The binder covers a surface of the FeoA-like domain of a ferrous iron transporter protein from Aquificaceae. The surface joins an exposed β-strand edge to a neighboring helical face, with hydrophobic side chains in the middle and charged ones around the rim.

Target sequence: MNMEALQLGQEFTVKHIRDKDNPIMRKLYAMGLKEGKRAKLLLKNGRVYLLRLNNSRLIIDRDLARFIEVA

Starting binder, a 93-residue minibinder: DNVLYMIAQINPFPDKENPGKIVYVFAVLVPSSAKIPPKTAEKIVRELQPSAKNISVEYDKDGILEIRFDIDDADHDVELHEKLKDRFKEALQ

In silico complex, binder last:
């Protein structure tokens, strides 16, 4: 499913990262958001998603969520 | 065009003698025609987060503007990301 469908507090696995030709998606990938990683949605609002990933937290613009497939 | 993509990574501070500190990494994809000067970006960070320390700003090899700084975790929230995003959009007009 798309990351946009996640509910607060939901744990998920990253299944597929699209649009890796876009430099911002490559940066996000380098920050650790990669296929097979598990994460938890800590917060979402109309603008951003906040994730916990390993010992990091990631803030992702809402417009990028469509490129992130989760399960 | 005017579309900016912004992401952030928040890591625990590597120094064990500074518990509760984090390293905030803010990454901005700006249009190639409208670059933000690194000193302008630093000024924006200092205005929005006066407690920020060790501010570092540079463009990476892919043209991403990368901004790093240290803060107390208690001072962090998603509103800082949103405020930075708004100020960077204003800087690009």
């Amino acid at each position: 499913m798309n990351m946009e469908a996640l509910q607060l507090g939901q744990e998920f696995t990253v299944k597929h990262i699209r649009d890796k030709d876009n430099p911002i998606m490559r940066k996000l990938y380098a920050m650790g958001l990669k296929e097979g990683k598990r994460a938890k949605l800590l917060l979402k609002n109309g603008r951003v998603y906040l994730l916990r990933l390993n010992n990091s937290r990631l803030i992702i613009d809402r417009d990028l969520a469509r490129f992130i497939e989760v399960a | 065009d005017n579309v900016l993509y912004m992401i952030a990574q928040i890591n625990p501070f590597p120094d064990k003698e500074n518990p509760g500190k984090i390293v905030y990494v803010f990454a901005v994809l700006v249009p190639s025609s409208a670059k933000i000067p690194p000193k302008t970006a630093e000024k924006i960070v200092r205005e929005l987060q006066p407690s920020a320390k060790n501010i570092s700003v540079e463009y990476d090899k892919d043209g991403i503007l990368e901004i790093r700084f240290d803060i107390d975790d208690a001072d962090h929230d998603v509103e800082l990301h949103e405020k930075l995003k708004d100020r960077f959009k204003e800087a690009l007009q």

All structures and effects on binding here come from computer modelling, not from measurement.

The binder's first strand pairs with the target strand around Arg57 and Ile59. Its sheet lies against target Pro23, Ile24, Lys27 and Met31, while its second helix reaches target Arg47 and Asp61. Each step makes one mutation in the current lead, the best design so far, and is compared with it.

## Step 1: Gln9 to Asn

Does p.Gln9Asn make this binder a weaker binder of the target?

Prediction: No, binding is about the same. In the binder's first strand, Gln9 rests against target Met31 and Leu58 and hydrogen-bonds to the Met31 backbone. The shorter Asn keeps the packing but loses the bond, and binder Tyr24 comes to touch target Ile59. That bond appears dispensable. The starting design remains the current lead.

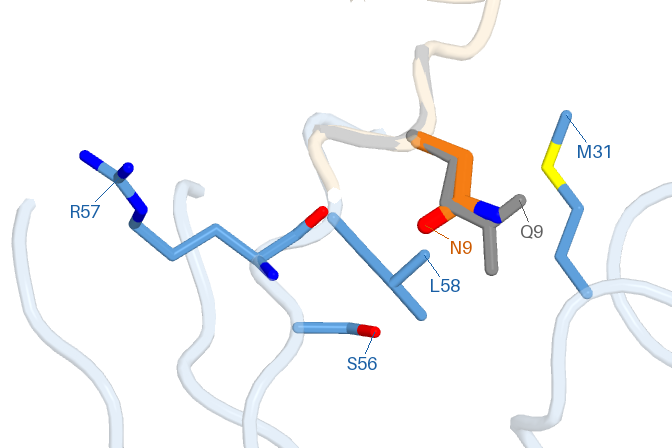
The site of p.Gln9Asn, with the old side chain in gray, the new one in orange, and target Met31, Ser56, Arg57 and Leu58 in blue. Each close-up shows one of several predicted models, with close polar atoms joined by dashes; only those that persist from model to model count as bonds in the text.

## Step 2: Glu66 to Gln

Does p.Glu66Gln improve complementarity at the interface with the target?

Prediction: No, binding is essentially unchanged. Glu66, in the binder's fourth strand, forms a salt bridge with target Lys27, and Gln replaces it with a hydrogen bond. A neutral partner seems sufficient, perhaps because binder Asp60 also pairs with this lysine. Glu66 stays.

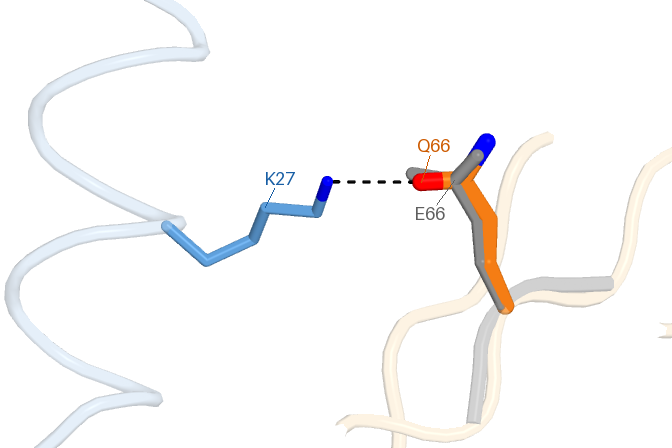
The mutation p.Glu66Gln beside target Lys27.

## Step 3: Leu29 to Ser

Would p.Leu29Ser make the binder better?

Prediction: Probably not; it looks unchanged. Leu29, in the binder's second strand, touches target Ile24, and the small, polar Ser still does. Elsewhere, binder Tyr5 meets target Asp63 and binder Glu82 pairs with target Arg47, which may offset the lost hydrophobic surface. The mutation is not kept.

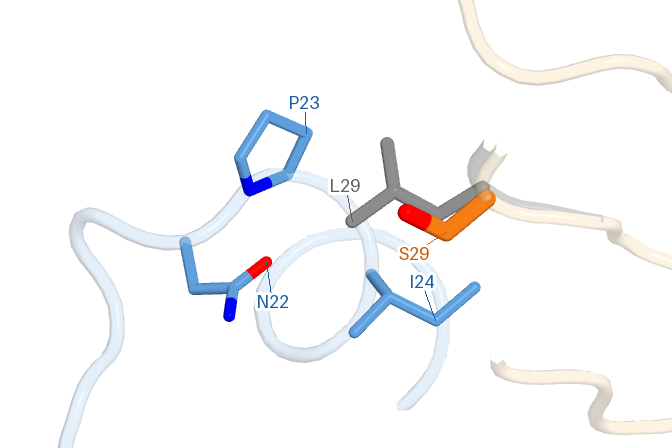
The mutation p.Leu29Ser near target Asn22, Pro23 and Ile24.

## Step 4: Asp62 to Gly

Does p.Asp62Gly weaken binding to the target?

Prediction: No, it holds about level. The binder's loop residue Asp62 forms a salt bridge with target Arg26, whereas Gly only grazes target Pro23. Binder Glu82 again pairs with target Arg47. Ion pairs at a rim often add little, since water competes for both charges. Asp62 stays.

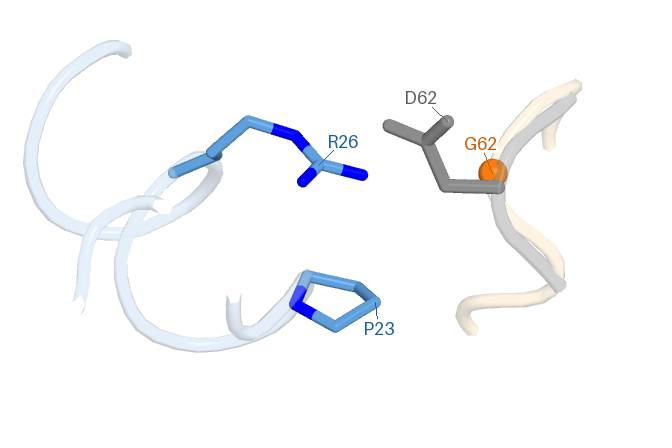
The mutation p.Asp62Gly with target Pro23 and Arg26.

## Step 5: Asp73 to Gln

Does p.Asp73Gln give a better fit to the target?

Prediction: No, binding hardly changes. Asp73, in another binder loop, makes a salt bridge with target Arg57. The uncharged Gln only brushes that arginine, suggesting that this ion pair also contributes little. The current lead stands.

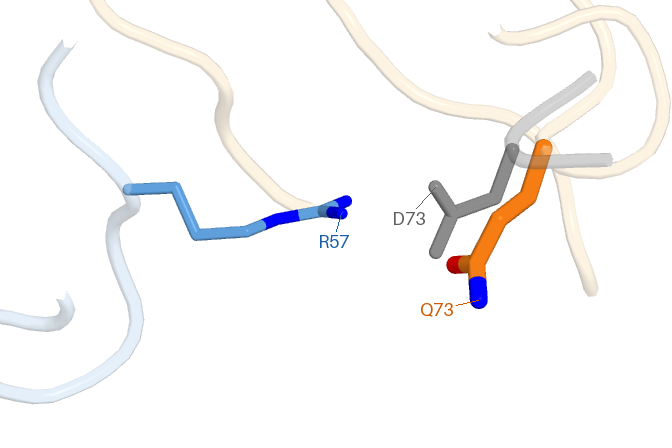
The mutation p.Asp73Gln beside target Arg57.

## Step 6: Glu82 to Asn

Would p.Glu82Asn make the binder better?

Prediction: Probably, yes. Glu82, in the binder's second helix, hydrogen-bonds to target Asn45 and lies against target Arg47. Asn keeps only the Arg47 contact, so the contacts do not explain the gain. A shorter, neutral side chain may be cheaper to draw out of water here. This design becomes the current lead.

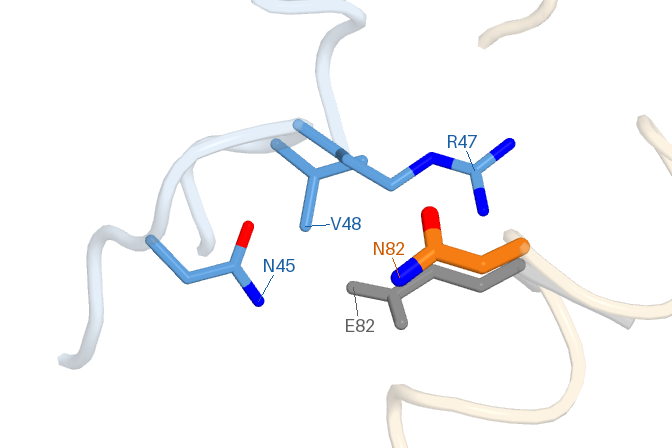
The mutation p.Glu82Asn with target Asn45, Arg47 and Val48.

## Step 7: Ile7 to Val

Does p.Ile7Val make this a weaker binder?

Prediction: No, binding is much the same. From the binder's first strand, Ile7 reaches target Ile24, Lys27, Leu28, Met31 and Ile60. Val, a methylene smaller, retains Ile24 and Leu28. Binder Leu29 picks up Lys27 and Met31, which may compensate. Binder Gln9 switches its hydrogen bond to target Ser56, while binder Tyr5 loses target Ile24 and binder Met6 loses its backbone pairing with target Asp61. Ile7 stays.

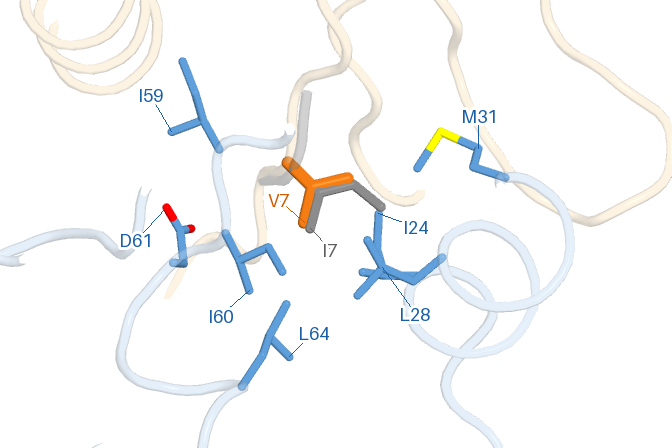
The mutation p.Ile7Val among target residues including Ile24, Leu28, Met31 and Ile60.

## Step 8: Ala8 to Met

Does p.Ala8Met improve complementarity at the interface?

Prediction: No, binding worsens. Binder Ala8 pairs backbone to backbone with target Ile59 and sits against its side chain. Met does both too, but its neighbors shift: binder Ile10 loses target Ile59, and binder Ile7 trades target Lys27 for Leu58 and Leu64. The longer side chain probably crowds the paired strands. Ala8 stays.

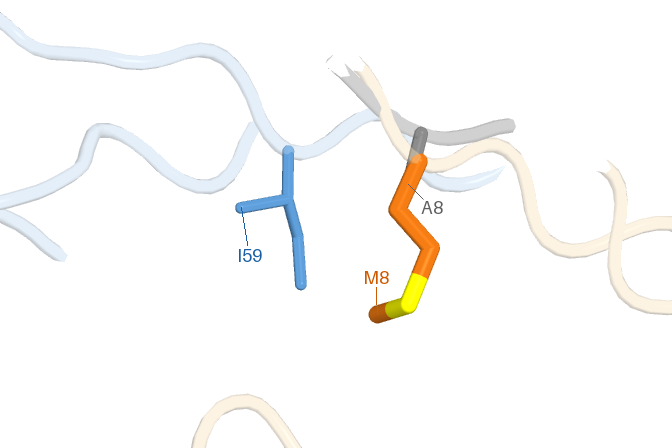
The mutation p.Ala8Met against target Ile59.

## Step 9: Ile64 to Asn

Would p.Ile64Asn make for a better binder?

Prediction: Probably not; it looks about equal. Ile64, in the binder's fourth strand, covers target Pro23 and Ile24. Asn gives up Ile24 but stays on Pro23 and hydrogen-bonds to its backbone. Among other shifts, binder Tyr5 and Leu29 leave target Ile24 as binder Pro31 meets it. The polar contact may balance the lost packing. The current lead is unchanged.

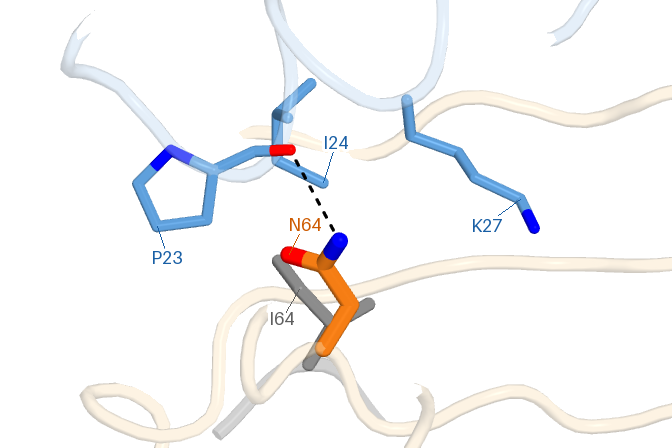
The mutation p.Ile64Asn with target Pro23, Ile24 and Lys27.

## Step 10: Ile10 to Leu

Does p.Ile10Leu loosen the binder's hold on the target?

Prediction: No, binding is about unchanged. Ile10 continues the strand pairing through a backbone hydrogen bond with target Arg57, and its side chain lies on target Arg57 and Ile59. Leu, equal in size and similarly hydrophobic, preserves all of this, so the exact branching seems unimportant. Ile10 stays.

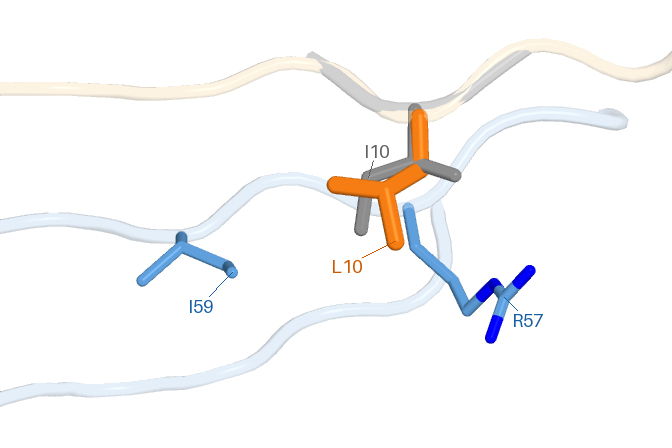
The mutation p.Ile10Leu with target Arg57 and Ile59.

## Step 11: Asp73 to Tyr

Does p.Asp73Tyr improve the match between the two surfaces?

Prediction: No, binding stays about level. The loop's salt bridge with target Arg57 disappears, and Tyr finds no lasting contact. Binder Asp77 pairs with the arginine instead, perhaps covering the loss. Meanwhile, binder Leu29 gains target Lys27 and Met31, while binder Tyr5, Ile7 and Gln9 lose contacts with target Ile24, Lys27 and Met31, respectively. The mutation is set aside.

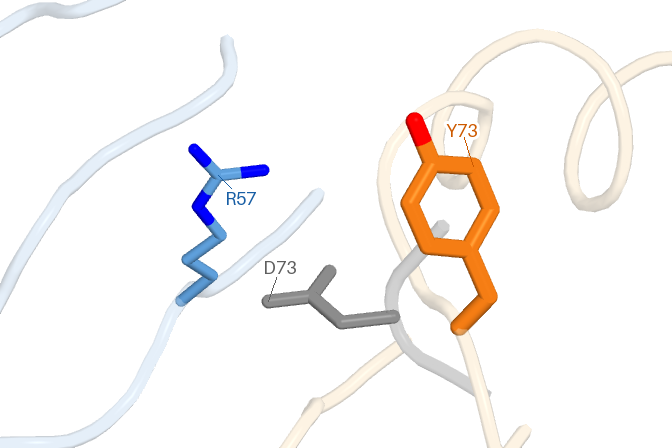
The mutation p.Asp73Tyr near target Arg57.

## Step 12: Asp73 to Gln

Would p.Asp73Gln help, now that the binder carries Asn82?

Prediction: Probably not; it looks unchanged. As in step 5, the salt bridge with target Arg57 gives way to a glancing contact. Neither Gln nor Tyr has a clear cost, so this position does not appear to need its charge. Asp73 stays.

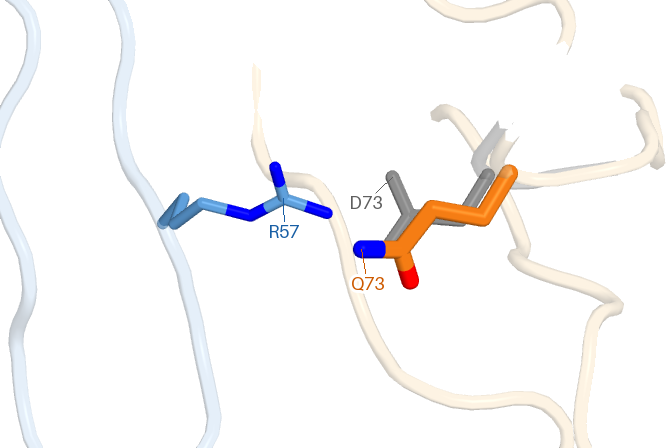
The mutation p.Asp73Gln and target Arg57.

## Step 13: Ala27 to Pro

Does p.Ala27Pro make this binder a weaker binder of the target?

Prediction: Yes, weaker. In the current lead, Ala27 of the second strand only skims target Ile24, Lys27 and Met31. Pro makes fuller contact with Lys27 and Met31, so the likelier problem lies within the binder. Proline lacks the backbone NH used in strand pairing and may distort the sheet. Ala27 stays.

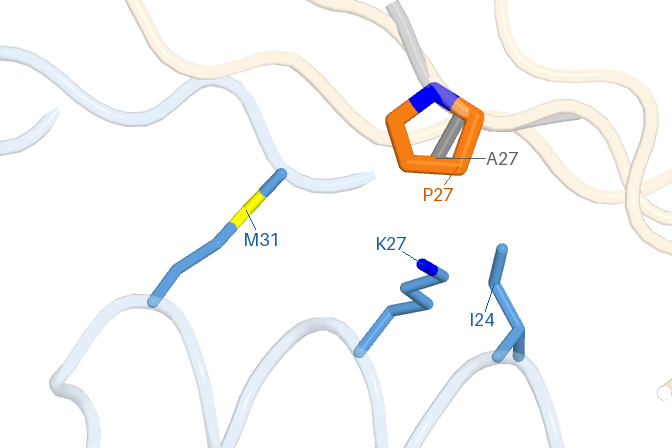
The mutation p.Ala27Pro facing target Ile24, Lys27 and Met31.

## Step 14: Asp62 to Ser

Does p.Asp62Ser improve complementarity with the target?

Prediction: No, binding is little changed. Binder Asp62 here touches target Pro23 as well as pairing with target Arg26, and Ser is almost out of reach of both. Like Gly before it, Ser suggests that this loop's salt bridge is optional. The current lead stands.

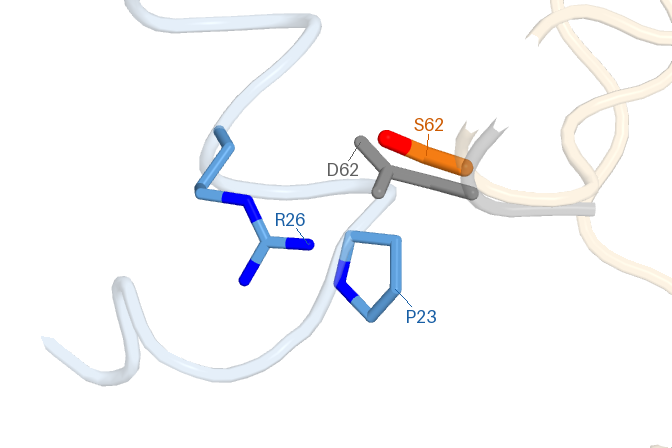
The mutation p.Asp62Ser with target Pro23 and Arg26.

## Step 15: Ala8 to Lys

Would p.Ala8Lys make the binder better?

Prediction: Probably not; it looks worse. Lys keeps the backbone bond and packing with target Ile59. As with Met, however, binder Ile10 loses target Ile59 and binder Ile7 leaves target Lys27, gaining Leu64. The salt bridge from binder Asp73 to target Arg57 also breaks. Since a neutral and a charged side chain disturb the strand alike, length is the likely cause. Ala8 stays.

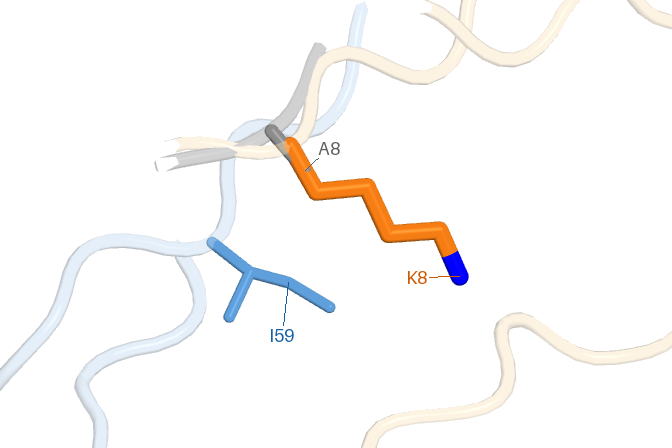
The mutation p.Ala8Lys against target Ile59.

## Step 16: Ile10 to Trp

Does p.Ile10Trp weaken binding?

Prediction: Yes, binding is weaker. Trp keeps the backbone bond and packing with target Arg57 but loses target Ile59, and binder Asp73 no longer pairs with Arg57. That ion pair has seemed expendable, which points to a bulky ring fitting poorly where Ile and Leu both reach Ile59. Ile10 stays.

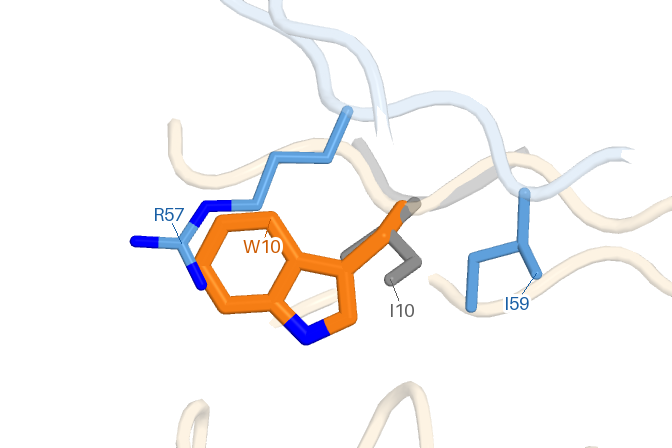
The mutation p.Ile10Trp with target Arg57 and Ile59.

## Step 17: Pro31 to Leu

Does p.Pro31Leu improve complementarity at the interface with the target?

Prediction: Yes, binding improves. Pro31, in the binder's second strand, has no consistent contact with the target, whereas Leu reaches target Pro23 and Ile24. Binder Leu29 gains target Lys27 and Met31, and binder Ile64 gains Lys27, while binder Tyr5, Ile7 and Gln9 lose the same contacts as in step 11.

A similar rearrangement brings no predicted benefit in that step, so the new hydrophobic packing is the more plausible source of the gain. Removing a proline from a strand may help too. This design becomes the current lead.

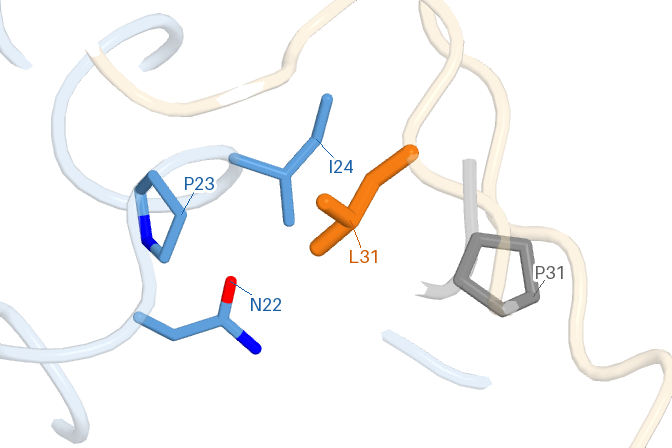
The mutation p.Pro31Leu near target Asn22, Pro23 and Ile24, with the old binder laid onto the new pose.

## Step 18: Ile7 to Val

Would p.Ile7Val be an improvement with Leu31 in place?

Prediction: Probably not; it looks unchanged. Binder Ile7 now rests on target Ile24, Leu28 and Met31, and Val loses only Met31. As in step 7, the smaller hydrophobic residue seems adequate while it still reaches Ile24 and Leu28. Ile7 stays.

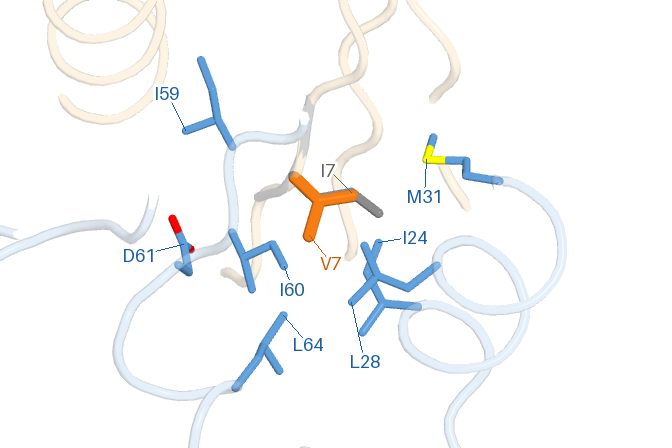
The mutation p.Ile7Val with target residues including Ile24, Leu28 and Met31.

## Step 19: Gln9 to Val

Does p.Gln9Val make this a weaker binder of the target?

Prediction: Yes, weaker. Binder Gln9 now hydrogen-bonds to target Ser56 while lying against target Met31 and Leu58. Val keeps only the packing. Binder Leu29 also loses target Lys27 and Met31, and binder Leu31 loses target Pro23, although binder Tyr5, Ile7 and Ala27 regain contacts with that helix.

Asn loses a hydrogen bond without penalty in step 1, albeit in an earlier design, so the missing bond may not be the whole reason. The branched, nonpolar Val may shift how the sheet sits on the target. Gln9 stays.

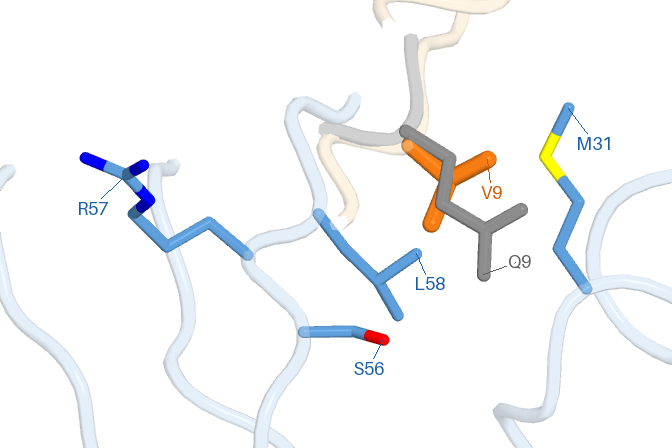
The mutation p.Gln9Val with target Met31, Ser56, Arg57 and Leu58.

## What the target wants from a binder

The best design carries p.Glu82Asn and p.Pro31Leu. It is predicted to bind far better than the starting design, and its interface is modelled with confidence.

Final binder: DNVLYMIAQINPFPDKENPGKIVYVFAVLVLSSAKIPPKTAEKIVRELQPSAKNISVEYDKDGILEIRFDIDDADHDVELHNKLKDRFKEALQ

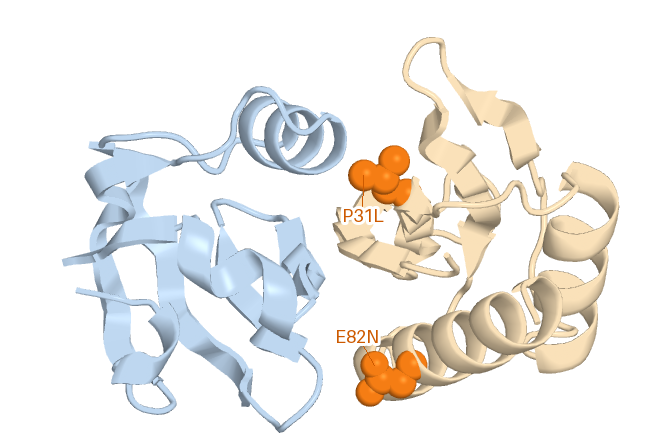
The whole final complex, with the target in pale blue, the binder in pale orange, and the side chains that differ from the start as orange spheres.

The predictions favor a close strand pairing, in which binder Met6, Ala8 and Ile10 make backbone hydrogen bonds with target Asp61, Ile59 and Arg57. Along that strand, they favor small Ala at position 8, Ile or Leu at 10, and a polar amide at 9, where Gln and Asn perform alike.

Over the target's helical face, they favor hydrophobic cover: Ile or Val at binder position 7 for target Ile24 and Leu28, and Leu at 31 for target Pro23 and Ile24. Binder positions 29 and 64 each tolerate a polar replacement in earlier designs.

At the rim, Asn is preferred to Glu at binder position 82, beside target Arg47. The salt bridges from binder positions 62, 66 and 73 each look dispensable when removed singly. Those from binder Asp60, Asp77, Lys85 and Asp86 are untested.

The predictions argue against long side chains at binder position 8, Val at 9, a bulky ring at 10, and proline at 27 in the sheet.